The target is a rhodanese domain-containing protein from leotiomyceta.

Target sequence: MSNHTIASLERISREDLAKKVRAEDSKLAIIDVRDSDYIGGHILGCQNVPTNTHDYKMPELVRTLKEKETVVFHCALSQQRGPSSALKYLRERERLSEGDDALKQKVFVLDGGFQKWQEKYGMDTKLTEGYVKDLWDDY

Starting minibinder sequence: DAELRAAIRAFHDRRNAHRKDPGERERRFEEIVRAVERLSPENRRELLRALRRDDGEMMARLLLRVKEQARRRGDNEGVPALHAFLFQ

This is the structural model for those sequences.
Amino acid sequence: MSNHTIASLERISREDLAKKVRAEDSKLAIIDVRDSDYIGGHILGCQNVPTNTHDYKMPELVRTLKEKETVVFHCALSQQRGPSSALKYLRERERLSEGDDALKQKVFVLDGGFQKWQEKYGMDTKLTEGYVKDLWDDY
Amino acid sequence: DAELRAAIRAFHDRRNAHRKDPGERERRFEEIVRAVERLSPENRRELLRALRRDDGEMMARLLLRVKEQARRRGDNEGVPALHAFLFQ
């Protein structure tokens, strides 16, 4: 029985994540699960893994991220797709684990998703790539 | 028209699967359709192309064009609904 639930998911603030991105942490992975709404910018260095690929991509993702110490999932708002993706990842990691070594990896959901991230960091080219400010402005 | 409505429906259903209230989902869909009906024929054709290809860059370009056109005419009715539809 998996101990992971949506409620048990840990969250990381945009400020704490920004510190890790600025530090160029090679043990950090950022997984942006947006689909066609993967537009108007993204966090520097993220990997886009759209939710419609998860049914077959999760085993590979667990394997390729094995050496990462911190994995952060997010979508536009981190209210549904981000948390669901993090949960799927954790459950798959548990299923494939042969011991406690894989459990040292910390998995977070970025609180507020890219929407909250861009409000503070969208214009910072050391933290954000491809930012289109007008797309995020209200009108 | 029928093709565009079907494309809107498919995209809407995919993006709003998390909303459990069928009435709310249908009301949101109707709001989107009204917003699309306010678009020029050219913008509606571009929207259909973007939705069929699931092309986010085309959607972004279209949204930016619609926002600018609304700004020039001083009338942004329907623009918030279209924005939410494409970005939600």
């Amino acid at each position: 029985m998996s101990n992971h639930t949506i409620a048990s998911l840990e969250r990381i603030s945009r400020e704490d994540l920004a510190k890790k991105v600025r530090a160029e942490d090679s043990k950090l992975a950022i997984i942006d699960v947006r689909d066609s709404d993967y537009i108007g910018g993204h966090i520097l260095g993220c990997q886009n893994v759209p939710t419609n690929t998860h049914d077959y991509k999760m085993p590979e993702l667990v394997r390729t991220l094995k050496e990462k110490e911190t994995v952060v999932f997010h979508c536009a708002l981190s209210q549904q797709r981000g948390p669901s993706s993090a949960l799927k990842y954790l459950r798959e990691r548990e299923r494939l684990s042969e011991g406690d070594d894989a459990l040292k990896q910390k998995v977070f959901v970025l609180d507020g998703g890219f929407q909250k991230w861009q409000e503070k960091y969208g214009m910072d080219t050391k933290l954000t790539e491809g930012y289109v400010k007008d797309l995020w402005d209200d009108y | 028209d029928a093709e565009l409505r079907a494309a809107i429906r498919a995209f809407h259903d995919r993006r709003n699967a998390h909303r459990k209230d069928p009435g709310e989902r249908e009301r949101r869909f109707e709001e989107i359709v009204r917003a699309v009906e306010r678009l020029s024929p050219e913008n509606r054709r571009e929207l259909l192309r973007a939705l069929r290809r699931d092309d986010g860059e085309m959607m972004a370009r279209l949204l930016l064009r619609v926002k600018e056109q609304a700004r020039r005419r001083g009338d942004n009715e329907g623009v918030p609904a279209l924005h939410a539809f494409l970005f939600q």

All structures and binding outcomes here are computed predictions, not measurements.

What does D54Q do in a loop of the binder?

Result: It is predicted to be tolerated, with binding about unchanged, and the starting design remains the parent for the next mutant. D54 hydrogen bonds to target S36. Glutamine is also polar and might serve similarly, but its placement is too uncertain to tell.

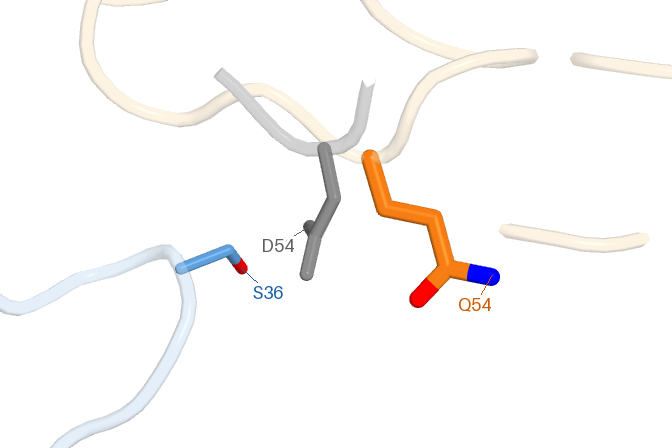
D54Q beside target S36, with the old side chain in gray, the new one in orange and target residues in blue. Only one of the repeated predictions is pictured each time, with dashes for its possible hydrogen bonds; a bond that most other predictions lack is treated as absent in the text.

How does F11R, in the binder's first helix, affect binding?

Result: Predicted affinity is about the same, so the parent stays. F11 only grazes target S36, whereas arginine hydrogen bonds to it. Elsewhere, binder F87 replaces R15 in packing against target D37, and binder H83 loses its hydrogen bond to the target's L135 backbone. The gains and losses may cancel.

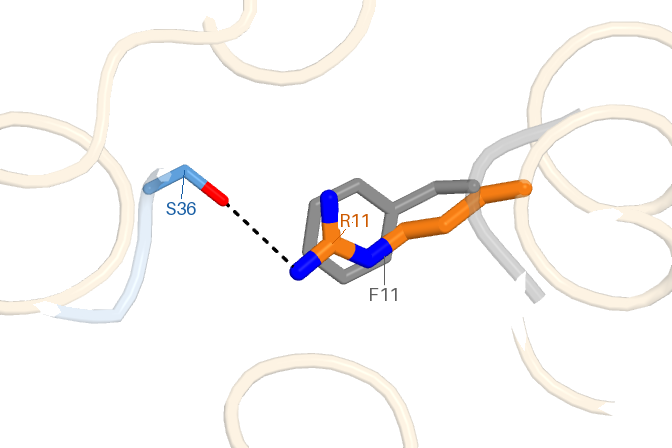
F11R shown with target S36.

What happens when R14A shortens a side chain in the same helix?

Result: The mutant is predicted to bind more weakly. R14 makes only marginal contact with target D35, and the mutant has no reliable pose. A positive charge near that acidic residue may help even without a direct salt bridge.

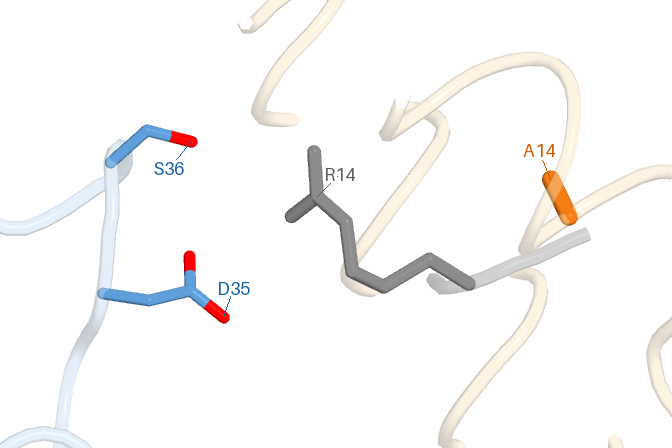
R14A overlaid on the parent's pose, with target D35 and S36.

What about K67V, in helix 4 of the binder?

Result: This mutation is predicted to diminish binding. K67 hydrogen bonds to the target backbone at D134 and D137. The mutant's contacts are uncertain, but valine has neither lysine's reach nor a side-chain donor, so those bonds are a likely cost.

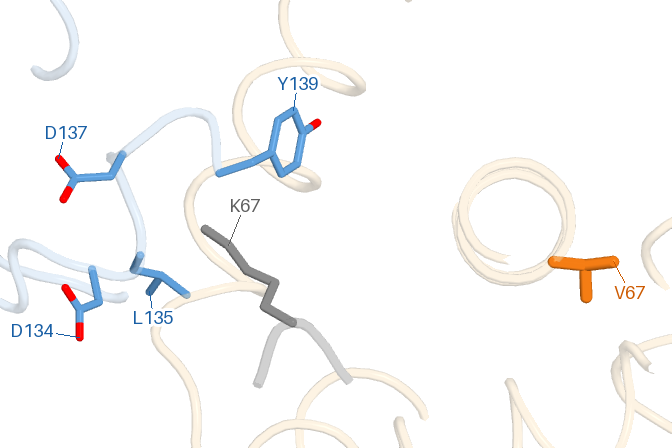
K67V on the parent's pose, with target D134, L135, D137 and Y139.

Back in the binder loop, how does D54L fare?

Result: Predicted affinity is lower. The leucine mutant cannot be placed with confidence, but its side chain could not reproduce the hydrogen bond from D54 to target S36. Since glutamine is tolerated, polarity seems to matter more here than negative charge.

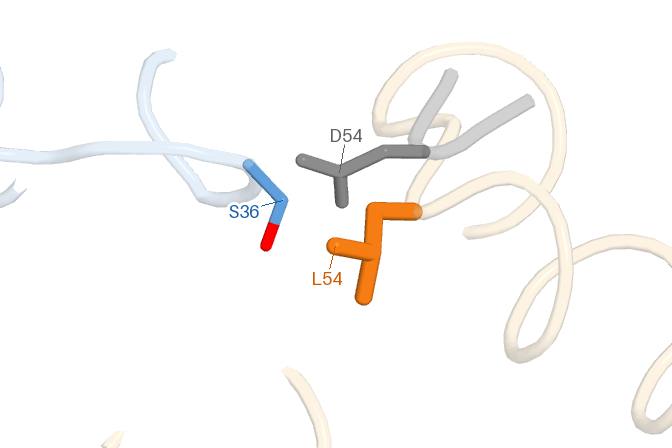
D54L next to target S36.

What does N76M do in another binder loop?

Result: It is predicted to boost binding, and this mutant becomes the parent. N76 just brushes target Y139, while the longer, nonpolar methionine rests against target D138. Binder R71 gains a salt bridge to D138 as well, and binder F87 adds packing with target D37 and a backbone hydrogen bond to Y139. Packing is lost between binder V79 and target Y139, and between F87 and target I39. The benefit may come from this wider rearrangement as much as from methionine itself.

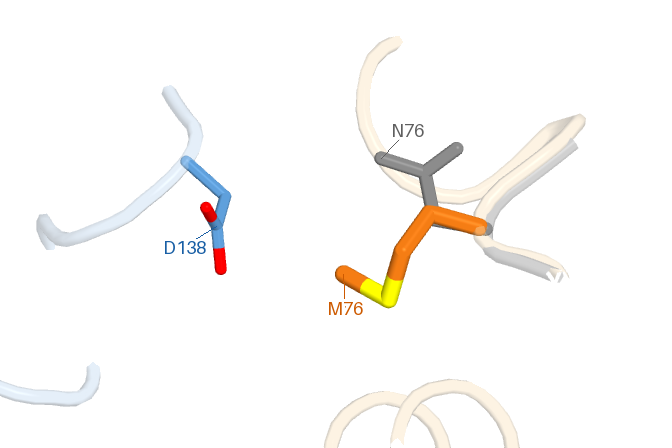
N76M with target D138, the previous binder overlaid on the new pose.

How does the new parent respond to G56K, in helix 4?

Result: Predicted affinity is far lower. G56 lies in light contact with target S36 and I39, and the mutant has no dependable pose. There may be no room for a long, charged side chain so close to this target loop.

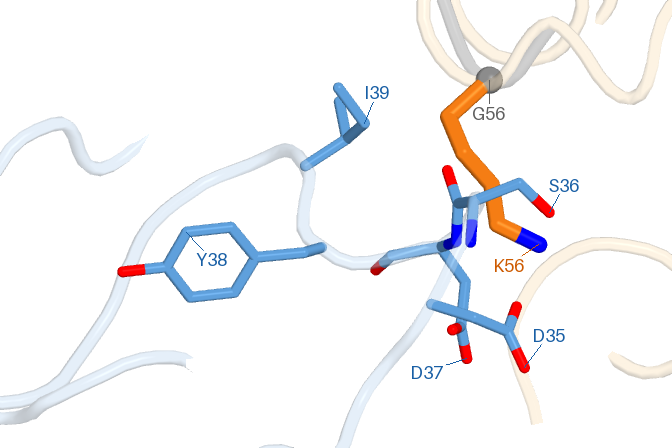
G56K on the parent's pose, beside target residues D35 through I39.

What is the effect of A84V, in the binder's helix 5?

Result: It is predicted to be damaging. A84 scarcely meets target Y139, and the mutant's arrangement is unclear, so contacts do not settle the cause. Branched valine could crowd the site or suit the helix less well than alanine.

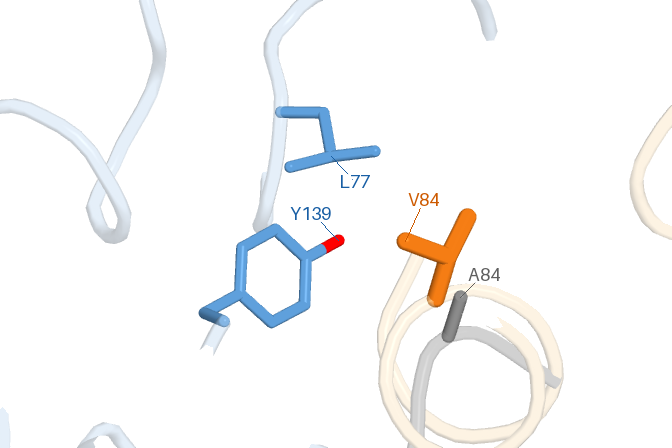
A84V with target L77 and Y139.

What follows from M59Q, which makes a helix 4 position polar?

Result: Weaker binding is predicted. Binder M59 has only a glancing contact with target S36, and glutamine's position is uncertain. That contact explains little, though methionine's nonpolar character may help support this part of the binder.

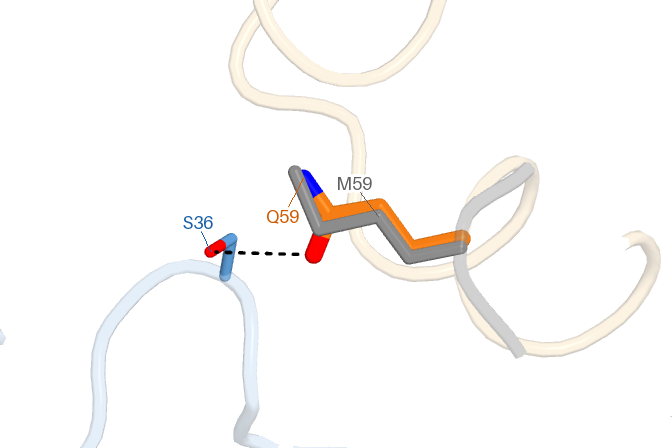
M59Q near target S36.

How does R15L, in the binder's first helix, compare with the parent?

Result: Its predicted affinity is lower. R15 forms salt bridges with target D35 and D37, hydrogen bonds to S36, and lies against D37 and the like-charged R81. No trustworthy pose emerges for the mutant, but leucine cannot supply the polar interactions that this acidic loop seems to favor.

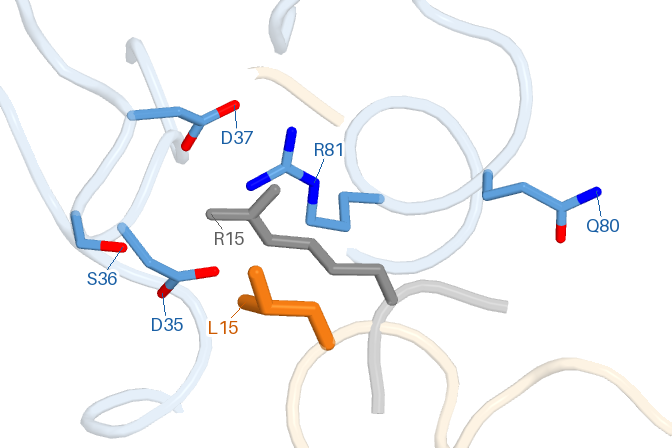
R15L among target D35, S36, D37, Q80 and R81.

What happens when A60M lengthens a side chain in helix 4?

Result: The mutant is predicted to bind more tightly and becomes the parent, keeping N76M. Alanine packs only against target L135, whereas methionine reaches I39, V132 and L135. A flexible, nonpolar chain plausibly covers this hydrophobic patch better. Binder F87 also regains target I39, and binder H18 recovers a hydrogen bond to target Q80. In exchange, binder L64 leaves target L135, and binder Q88 loses backbone hydrogen bonds to target D37 and L77.

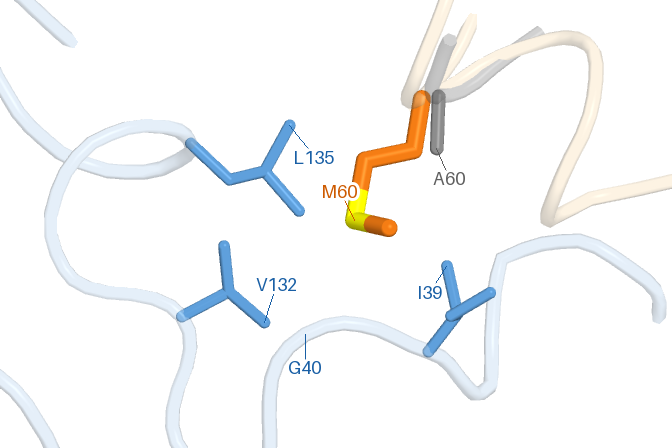
A60M with target I39, G40, V132 and L135.

What does H83V do in helix 5?

Result: It is predicted to diminish binding. Binder H83 packs against target Y139 and hydrogen bonds to the L135 backbone, and valine keeps only the packing. Binder L63, L64 and F87 gain contacts around target L135 and W136, but binder E57 loses target I39 and F87 loses its backbone hydrogen bond to Y139. The added packing apparently does not repay the losses.

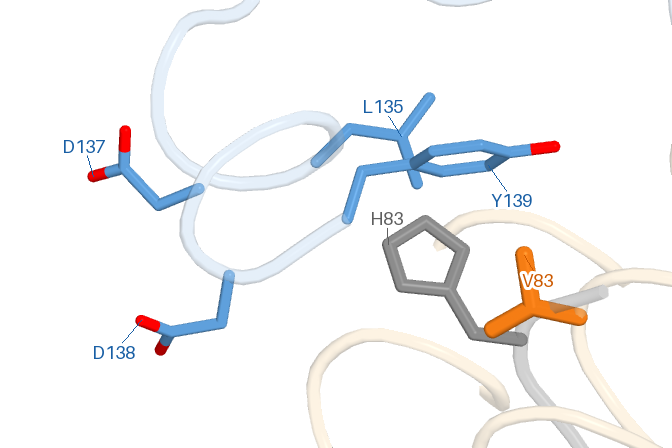
H83V alongside target L135, D137, D138 and Y139.

How does M59E, placing an acid in helix 4, turn out?

Result: It is predicted to be severely damaging. The parent's M59 still only skims target S36, and the mutant cannot be positioned reliably. Like glutamine, glutamate gives up nonpolar character. It also adds a negative charge that target D35 and D37 may repel, which could explain the larger drop.

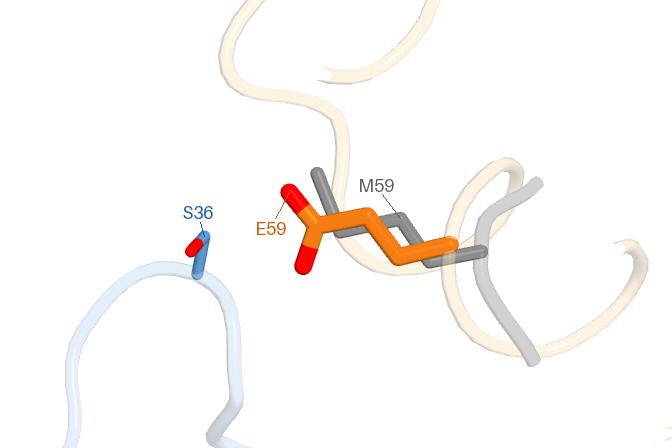
M59E beside target S36.

What comes of R15K, exchanging one positive residue for another?

Result: The mutant is predicted to bind far more weakly. Lysine holds no stable target contact, giving up the salt bridges to D35 and D37 and the hydrogen bond to S36. Binder R71 gains a salt bridge to target D134, but binder E57 and Q88 lose contacts with target I39 and R81, respectively. Charge alone seems insufficient: arginine's broad guanidinium group can engage several partners at once.

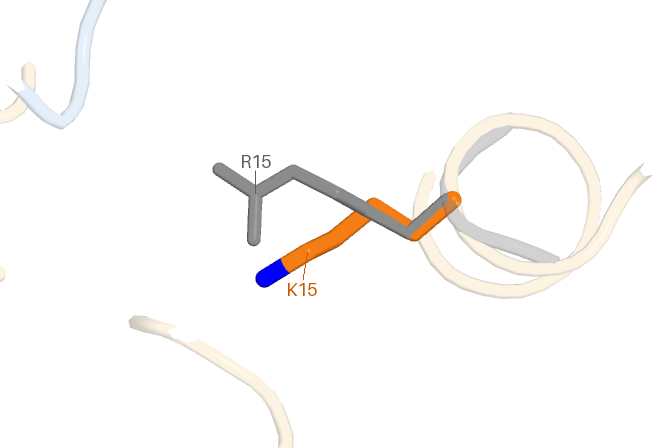
R15K with the previous binder overlaid on the new pose and no target residue near enough to draw.

What happens when H18G removes a side chain from a binder loop?

Result: Predicted affinity is far higher, and H18G joins N76M and A60M in the parent. Histidine packs against and hydrogen bonds to target Q80, which glycine hardly contacts. However, the backbone of binder R19 now hydrogen bonds to Q80, and binder R15 packs against target R81, although binder D54 comes near the like-charged target D35. Glycine may let the loop settle more comfortably, but the contacts alone do not explain so large a gain.

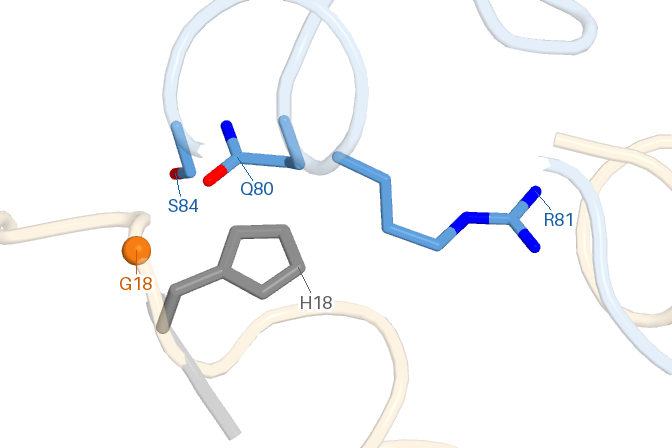
H18G with target Q80, R81 and S84.

How does L63F, adding an aromatic ring to helix 4, fare?

Result: It is predicted to be advantageous and is carried into the parent. Leucine barely reaches target L135, while phenylalanine packs against both L135 and Y139, probably filling the space more fully. Binder V79 and P80 also close on Y139, and binder M59 settles against target S36. The R19 hydrogen bond to target Q80 is lost, as are binder E57's contact with target I39 and binder K67's hydrogen bond to the L135 backbone.

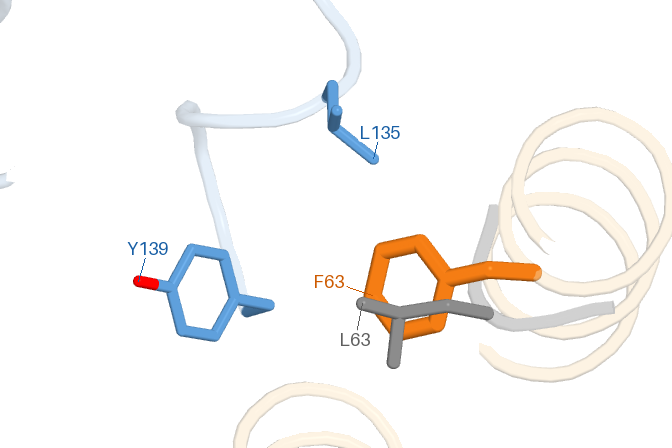
L63F with target L135 and Y139.

And what does an aromatic ring do in the first helix, with R15Y?

Result: Predicted affinity is lower, so the parent stays. Tyrosine keeps the hydrogen bond to target S36 and packs against R81, but makes no salt bridges with D35 and D37. Binder D54 is no longer close to the like-charged D35, which apparently does not compensate. As with leucine and lysine, arginine's paired salt bridges are the likely missing piece.

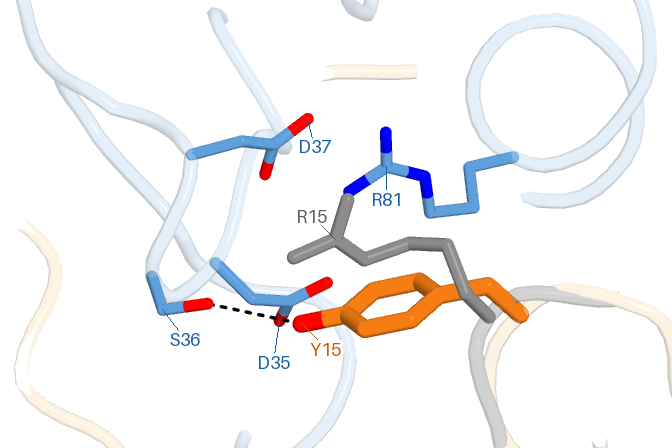
R15Y among target D35, S36, D37 and R81.

The best design overall carries H18G, A60M, L63F and N76M. It is predicted to bind far more tightly than the start, and its interface is modelled with confidence.

Final sequence: DAELRAAIRAFHDRRNAGRKDPGERERRFEEIVRAVERLSPENRRELLRALRRDDGEMMMRLFLRVKEQARRRGDMEGVPALHAFLFQ

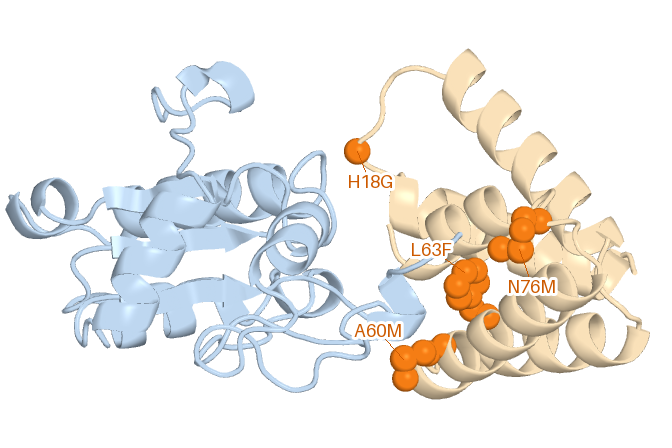
The final complex, with the target in pale blue, the binder in pale orange and side chains that differ from the start as orange spheres.

So what does this target want from a binder? At the target's acidic loop, the predictions favor arginine at binder position 15, bridging D35 and D37 while hydrogen bonding to S36. Nearby on the binder, they favor keeping R14, a polar residue at 54, glycine at 56 and methionine at 59.

On the target's hydrophobic surface, they favor large nonpolar side chains: binder M60 across I39, V132 and L135, and binder F63 against L135 and Y139. Binder V79, P80 and F87 add packing, though none is tested by mutation. Binder K67 and H83 appear to secure this region through hydrogen bonds to the target backbone. In the binder's loops, glycine is preferred to histidine at 18 and methionine to asparagine at 76, although M76's contact with target D138 does not persist in the final model.

The predictions argue most strongly against lysine at binder positions 15 or 56 and glutamate at 59. They also disfavor valine at 84, and trading the hydrogen-bonding side chains at 15, 54, 67 or 83 for purely nonpolar ones.